The target was a bacterial DUF7831 domain-containing protein, possibly represented by a single domain: MALDTSRVPLRVRRQTWITRDDLKANRDVIYVYGDNVKREGRRGLAREMRGERNAHAISVSWGPFDPFLLETLEEAKQEIDRDLAALAARDAPFVIWPMAGIVPEFLTMPDELYRHLTLRARALLNVKDPV

The starting antibody Fv, with its heavy (HC) and light (LC) chains each numbered sequentially, was: VH: EVKLEESGGGLVQPGGSMKLSCAASGFEIHKIPVDWVRQSPEKGLEWVAEIENVDGRIAIHYAESVKGRFTVSRDDSKSSVYLQMNSLRAEDTGIYYCSGLAGEYWGQGTLVTVSA VL: QVVLTQSPGIMSASPGEKVTITCSASSSIDDVYWFQQKPGTSPKLWIYSTSSLFSGVPARFRGSGSGTSYSLTISRMEAEDAATYYCQQDDKYPYTFGGGTKLEIK

Predicted starting complex, target first:
Amino acid sequence: MALDTSRVPLRVRRQTWITRDDLKANRDVIYVYGDNVKREGRRGLAREMRGERNAHAISVSWGPFDPFLLETLEEAKQEIDRDLAALAARDAPFVIWPMAGIVPEFLTMPDELYRHLTLRARALLNVKDPV
Amino acid sequence: EVKLEESGGGLVQPGGSMKLSCAASGFEIHKIPVDWVRQSPEKGLEWVAEIENVDGRIAIHYAESVKGRFTVSRDDSKSSVYLQMNSLRAEDTGIYYCSGLAGEYWGQGTLVTVSA
Amino acid sequence: QVVLTQSPGIMSASPGEKVTITCSASSSIDDVYWFQQKPGTSPKLWIYSTSSLFSGVPARFRGSGSGTSYSLTISRMEAEDAATYYCQQDDKYPYTFGGGTKLEIK
């Protein structure tokens, strides 16, 4: 995939303790969080963020009880890439990235996906330590 | 194998205090949301409290009926969550469960009886 | 707080009968969980996100609904399905459960 370097990457800022009120108060910026492909369940930052128009999910599992696994590694990479590319294409002065990263502590991915997400988030958005 | 096990229940007088424990084995307790849920014949299942790490910080919520009387805490080195119950009332009687990961895991329950 | 009202409170069904249990919410919610509990044991997650069967749940179970009206259906009752079923919401704090439906085998 050829990278379009003519665009200025979105500026990334970090925040702890993100709340729904924060999203409502700051509609001009985009808040990023990890979510499942089904967009279901209410654990982690998804409780505070899902449904708000300035929230942007990056897929980190298939469902609330269905982690990404080695058996579907390539499909999972495609979901991650799709979500990151969509974020990089959005128009905002900056994005807010959770201080602790976008993979919730209750969730584990194969090491290959942690590496993939880290490399792709760096390449597309210049995000350090995205997970 | 992932397991949760409650302990610390028993008989206590109204106004008394009791501390329940929820011990995890097979995983690190701080990584999952843990809910305390109690059960009685009168009220059935009733959510009591939740502790969860969210974005590197600890979020704790309580049911209104226990707020100010019950306190959740966690000791990561012992892989345990605790429920300190103060100012106990008869209506607090029931089986107390710890539940992990939105109900994927449940302990066996520990009975709390609050009676004069 | 969102009150979940289950109906019926108790019912019996013969093997092979279709069973439907309902859960009504006092205000609109996005989805419900269903738990199965047998005497002397802890609840078990049965259905999540309204209609998704948890791992190991037999395919004869079905969940459906939206808004304020939800149901659990067993297409063909089996003896092992005799249990108490609870719906639960975690859309809003405090989380709330329905009062339960005790399902007995005839």
């Amino acid at each position: 995939m050829a990278l379009d370097t003519s665009r200025v990457p979105l500026r990334v800022r970090r925040q702890t303790w993100i709340t729904r009120d924060d999203l409502k108060a700051n509609r001009d910026v985009i808040y990023v969080y990890g979510d499942n492909v089904k967009r279901e369940g209410r654990r982690g930052l998804a409780r505070e963020m899902r449904g708000e128009r300035n929230a942007h999910a990056i897929s980190v599992s298939w469902g609330p009880f269905d982690p990404f696994l080695l058996e579907t590694l390539e499909e999972a990479k495609q979901e991650i890439d799709r979500d990151l590319a969509a974020l990089a294409a959005r128009d905002a002065p900056f994005v807010i990235w959770p201080m602790a990263g976008i993979v919730p502590e209750f969730l584990t991915m194969p090491d290959e996906l942690y590496r993939h997400l880290t490399l792709r988030a760096r390449a597309l958005l210049n995000v350090k330590d995205p997970v | 194998e992932v397991k949760l096990e409650e302990s610390g229940g028993g008989l206590v007088q109204p106004g008394g205090s009791m501390k329940l424990s929820c011990a995890a084995s097979g995983f690190e307790i701080h990584k999952i949301p843990v809910d305390w849920v109690r059960q009685s014949p009168e009220k059935g299942l009733e959510w009591v409290a939740e502790i969860e790490n969210v974005d590197g910080r600890i979020a704790i919520h309580y049911a209104e009926s226990v707020k100010g009387r019950f306190t959740v805490s966690r000791d990561d080195s012992k892989s345990s969550v605790y429920l300190q119950m103060n100012s106990l009332r008869a209506e607090d009687t029931g089986i107390y469960y710890c539940s992990g990961l939105a109900g994927e895991y449940w302990g066996q329950g520990t009975l709390v009886t609050v009676s004069a | 707080q969102v009150v979940l009202t289950q109906s019926p409170g108790i019912m019996s069904a013969s093997p092979g009968e279709k069973v439907t249990i309902t859960c009504s919410a006092s205000s609109s919610i996005d989805d419900v969980y269903w738990f199965q509990q047998k005497p002397g044991t802890s609840p078990k997650l049965w259905i999540y996100s309204t209609s998704s069967l948890f791992s190991g749940v037999p395919a004869r179970f079905r969940g459906s609904g939206s808004g304020t009206s939800y149901s659990l259906t067993i297409s063909r009752m089996e003896a092992e399905d005799a249990a108490t079923y609870y719906c639960q919401q975690d859309d809003k704090y405090p989380y709330t459960f329905g009062g339960g439906t005790k399902l007995e085998i005839k």

All structures and effects on binding were predicted computationally, and none has been tested by experiment.

## Design 1: HC A102F/LC S52R

HC A102F replaced an alanine lying against target Arg43 and Phe65, and LC S52R a serine that only grazed target Lys38 and Glu40. The design ranked far worse than the starting Fv and had no reliable binding pose. Phenylalanine may have crowded its site, or arginine may have repelled Lys38; the two effects could not be separated.

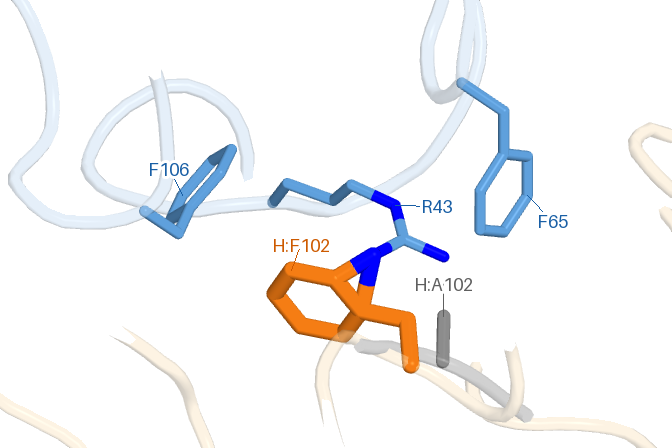
HC A102F is shown near target Arg43, Phe65 and Phe106, with the old side chain gray, the new one orange and target residues blue. Each close-up shows one of several predicted models, with close polar atoms joined by dashes; only those that persist from model to model count as bonds in the text.

## Design 2: HC H30N/D55N

HC His30 made only marginal contact with target Glu105. HC Asp55 rested on target Leu45 and Pro98 and hydrogen-bonded to the backbone of Trp17, Met99 and Ala100. With asparagine at both positions, the design ranked better and became the running best.

HC Asn30 remained peripheral, while Asn55 exchanged the bond to target Trp17 for bonds to the Gln15 and Thr16 backbone. An amide both donates and accepts hydrogen bonds, which may suit exposed backbone better than a carboxylate, although neither substitution was tested alone.

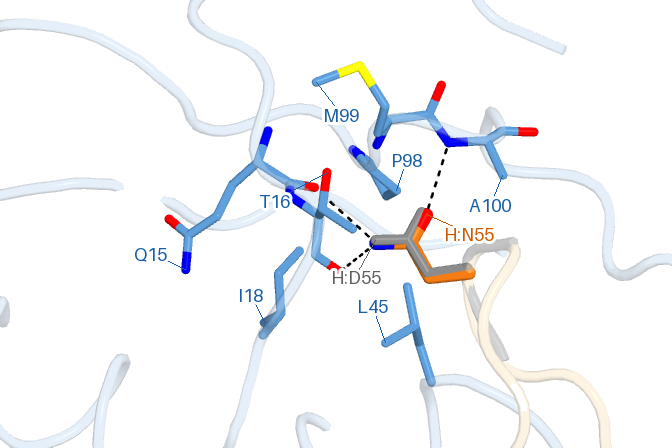
HC D55N is shown among target Gln15, Thr16, Ile18, Leu45, Pro98, Met99 and Ala100.

## Design 3: HC R57N/LC D90T

HC Arg57 lay along target Thr16 and Trp17, while LC Asp90 contacted target Arg42 and formed a backbone hydrogen bond to Arg47. Replacing them with asparagine and threonine gave a far worse rank than the running best, with no dependable pose. Shortening the arginine may have uncovered Trp17, and threonine removed a negative charge from a basic patch; either could have been responsible.

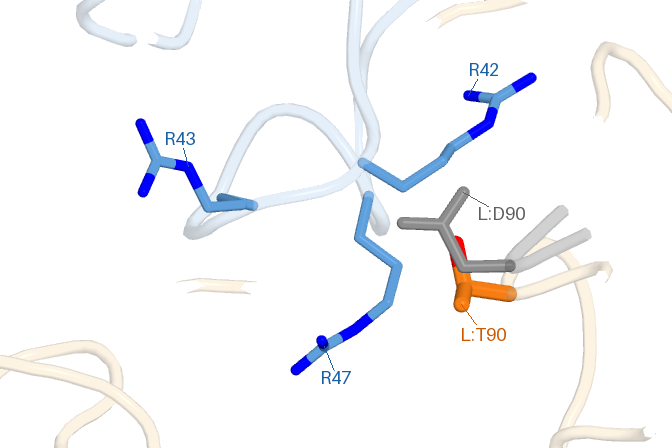
LC D90T is shown with target Arg42, Arg43 and Arg47.

## Design 4: HC V54I/LC D91W

HC V54I enlarged a valine touching target Gly44 and Leu45. LC D91W replaced an aspartate that formed a salt bridge with target Arg42 and a backbone hydrogen bond to Arg47. The pair ranked better and was carried forward.

HC Ile54 kept the same neighbors, and LC Trp91 retained the backbone bond and lay against target Arg42 without the salt bridge. Fuller hydrophobic packing by isoleucine, or a cation–π interaction between indole and arginine, could explain the gain.

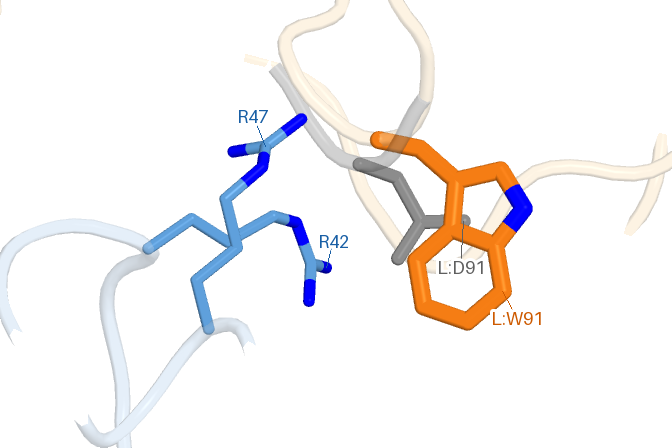
LC D91W is shown beside target Arg42 and Arg47.

## Design 5: HC E52Y

HC Glu52 contacted target Arg43 and hydrogen-bonded to the Gly44 backbone. Tyrosine here ranked far worse than the running best, and the complex could not be modeled with confidence. The rigid ring was probably too bulky to reproduce the carboxylate's close approach to the target backbone.

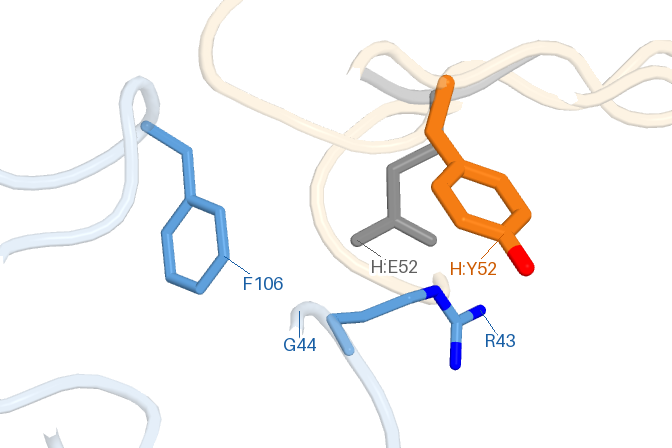
HC E52Y, superimposed on the earlier pose, is shown with target Arg43, Gly44 and Phe106.

## Design 6: HC E50M/LC D31L

HC Glu50 and LC Asp31 formed salt bridges with target Arg43 and Arg42, respectively. Exchanging them for methionine and leucine produced a design that ranked far worse and lacked a credible pose. Removing both charges probably left these arginines poorly compensated, though the individual costs remained unknown.

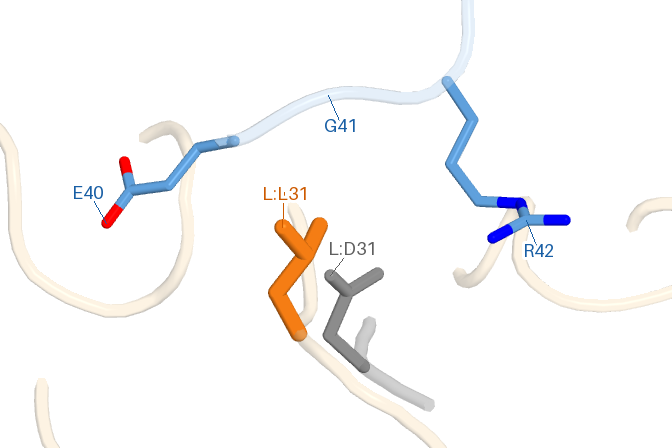
LC D31L is shown near target Glu40, Gly41 and Arg42.

## Design 7: HC L101N

HC L101N put a polar amide in place of a leucine resting on target Phe106. It ranked better and became the new running best.

HC Asn101 hydrogen-bonded to target Arg43. Meanwhile, HC Asp35 and Glu50 lost their salt bridges to that arginine, and HC Pro33 lost contact with target Phe106. The new bond may have accommodated Arg43 more favorably, but the contacts alone did not explain why it outweighed these losses.

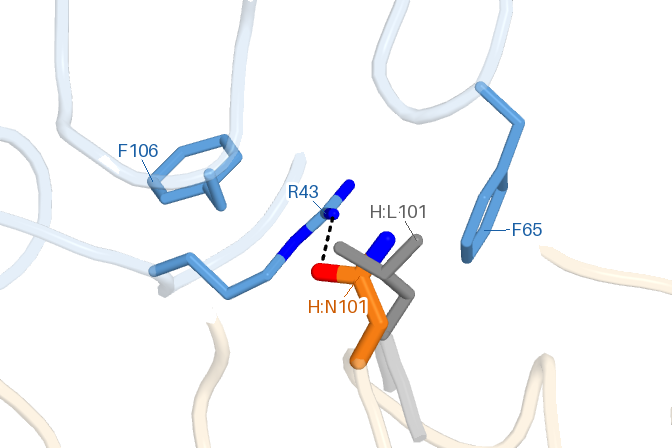
HC L101N is shown with target Arg43, Phe65 and Phe106.

## Design 8: HC G56Y/LC Y93E

HC G56Y added a ring at a glycine only lightly touching target Ala100 and Glu105, and LC Y93E replaced a tyrosine lying against target Arg47. Together they ranked worse than the running best.

HC Tyr56 contacted target Met99 and Ala100. Salt bridges appeared from LC Glu93 to Arg47 and from HC Asp35 and Glu50 to the target's arginine patch. However, HC Asn53 lost target Glu105 and LC Ser49 no longer packed against target Glu40, suggesting a costly shift of the interface.

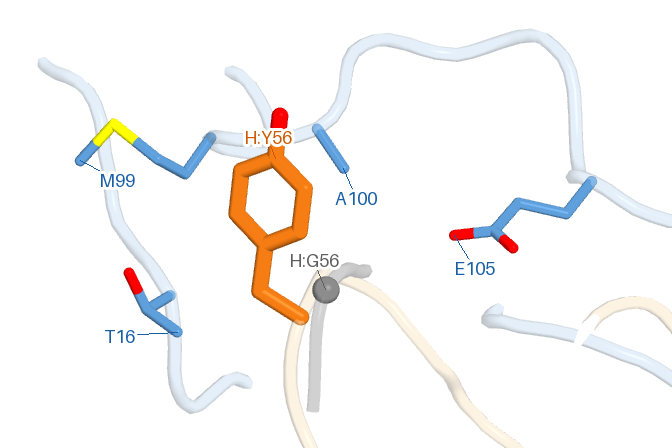
HC G56Y is shown with target Thr16, Met99, Ala100 and Glu105.

## Design 9: LC D90W

LC D90W replaced the aspartate that touched target Arg42 and made a backbone bond to Arg47. The resulting rank was far worse. Tryptophan kept the Arg42 contact but lost the bond, and the distant HC loop rearranged its hydrogen bonds, with Asn53 releasing target Glu105 and Asn55 releasing Met99. The large ring probably disturbed the seating of the whole Fv.

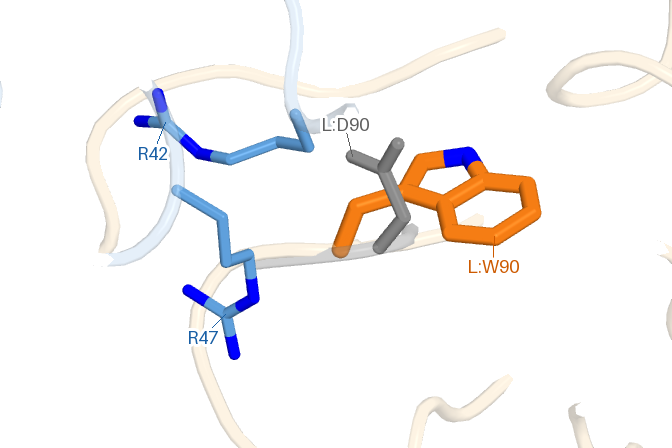
LC D90W is shown beside target Arg42 and Arg47.

## Design 10: LC Y93E

Here the LC tyrosine lying against target Arg47 was changed to glutamate with HC Gly56 left intact. This design ranked worse than the running best.

The salt bridges of design 8 reappeared, while packing on target Glu105 and Glu40 was again lost, as was the LC Asp90 backbone bond to Arg47. Y93E was thus unfavorable by itself, perhaps because an aromatic face positioned Arg47 better than a charged partner did.

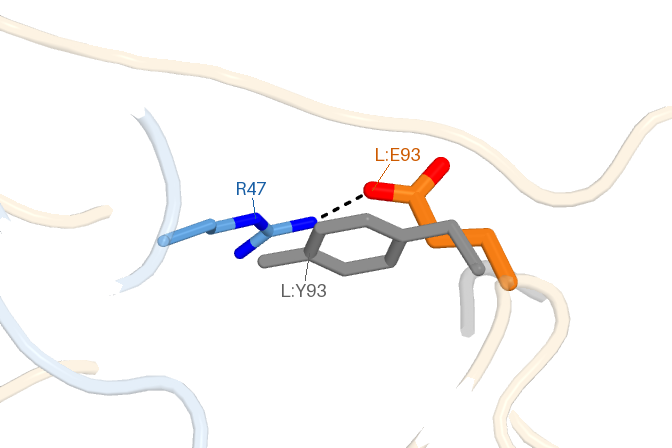
LC Y93E is shown with target Arg47, the earlier binder superimposed on the new pose.

## Design 11: LC Y93W/Y95W

LC Tyr93 and Tyr95 both contacted target Arg47, and Tyr95 also hydrogen-bonded to it. With tryptophan at both sites, the design ranked worse. The indoles still touched Arg47, but the hydrogen bond disappeared and LC Asp31 came close to the similarly charged target Glu40. Loss of the Tyr95 hydroxyl, or the added bulk at either position, was a plausible cause.

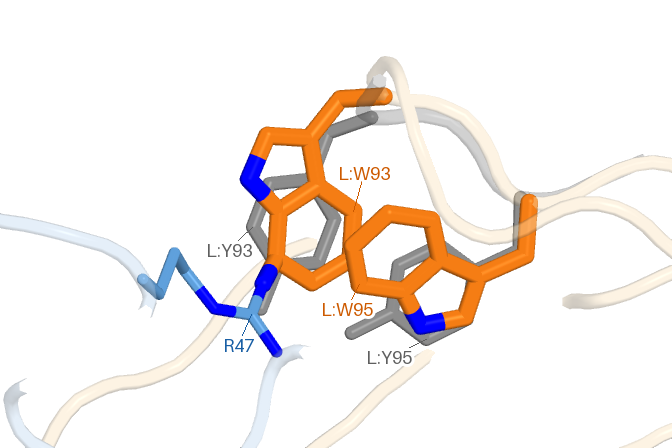
LC Y93W/Y95W is shown around target Arg47.

## Design 12: LC S49F/D90E

LC S49F replaced a serine hydrogen-bonded to target Glu40, and LC D90E lengthened the aspartate adjoining target Arg42 and Arg47. The combination ranked worse than the running best.

LC Phe49 touched target Glu40 and Gly41 without hydrogen bonding, while LC Glu90 kept its backbone bond and formed a salt bridge with Arg43. Hydrogen bonds from HC Asn101 to target Arg43, LC Tyr48 to Asp66 and LC Tyr95 to Arg47 were lost, and probably mattered more than the contacts gained.

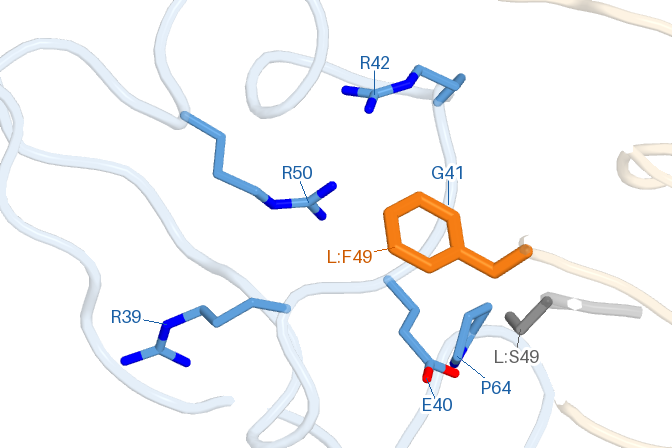
LC S49F is shown with target Arg39, Glu40, Gly41, Arg42, Arg50 and Pro64.

## Design 13: LC D90Y

Tyrosine was substituted for LC Asp90, the neighbor of target Arg42 and Arg47, and the design ranked worse. Tyr90 preserved both the packing and the backbone bond, yet HC Asn53 lost its hydrogen bond to target Glu105, as in design 9. Since every design replacing Asp90 fell in rank, the position seemed to prefer a side chain that was both short and acidic.

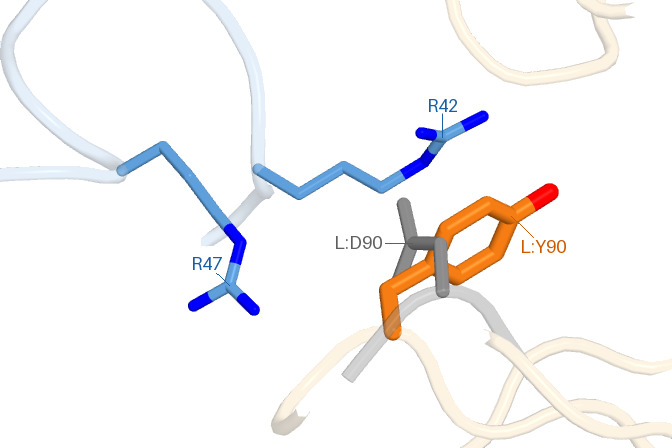
LC D90Y is shown beside target Arg42 and Arg47.

## Design 14: LC Y48M/S52G

LC Y48M replaced a framework tyrosine that covered target Pro64 and Phe65 and hydrogen-bonded to Asp66. LC S52G removed a side chain that just reached target Lys38. The design ranked far worse, with no trustworthy pose. Losing the tyrosine's ring and hydroxyl seemed the likelier cause, although glycine could also have loosened the loop.

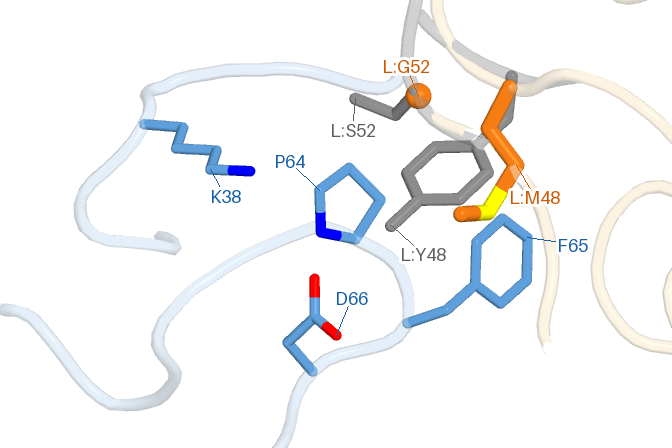
LC Y48M/S52G, superimposed on the earlier pose, is shown with target Lys38, Pro64, Phe65 and Asp66.

## The best design and the target's preferences

Design 7 was the best overall, carrying HC H30N/V54I/D55N/L101N and LC D91W: VH: EVKLEESGGGLVQPGGSMKLSCAASGFEINKIPVDWVRQSPEKGLEWVAEIENINGRIAIHYAESVKGRFTVSRDDSKSSVYLQMNSLRAEDTGIYYCSGNAGEYWGQGTLVTVSA VL: QVVLTQSPGIMSASPGEKVTITCSASSSIDDVYWFQQKPGTSPKLWIYSTSSLFSGVPARFRGSGSGTSYSLTISRMEAEDAATYYCQQDWKYPYTFGGGTKLEIK

It ranked far better than the starting Fv, and its interface was predicted with confidence.

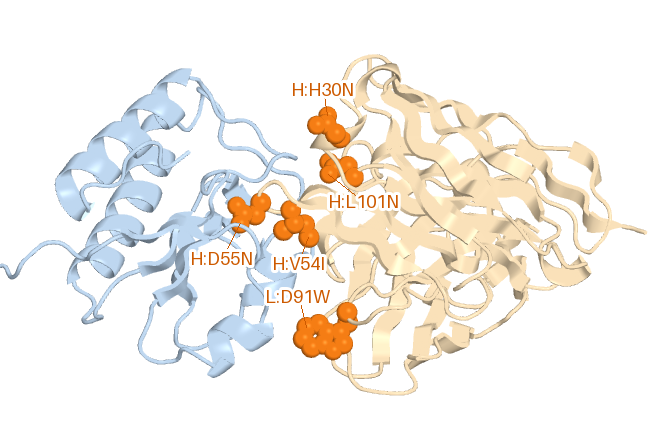
The final complex is shown with the target pale blue, the binder pale orange and side chains differing from the start as orange spheres.

The predictions favored varied partners for the target's Arg42, Arg43 and Arg47: aspartate at LC 90, asparagine at HC 101 and tyrosines at LC 93 and 95. Glutamate at HC 52 suited the neighboring Gly44 backbone. Tryptophan at LC 91, isoleucine at HC 54 beside target Leu45, and asparagine at HC 55 against exposed backbone were also favored, though only within paired substitutions. The best model further relied on LC Tyr48 at target Pro64–Asp66, LC Ser49 at Glu40, HC Arg57 at Trp17 and HC Asn53 at Glu105.

The predictions disfavored aromatic rings at HC 52 and LC 90, removing the HC Glu50 and LC Asp31 charges together, and trading established ring contacts or hydrogen bonds for additional salt bridges.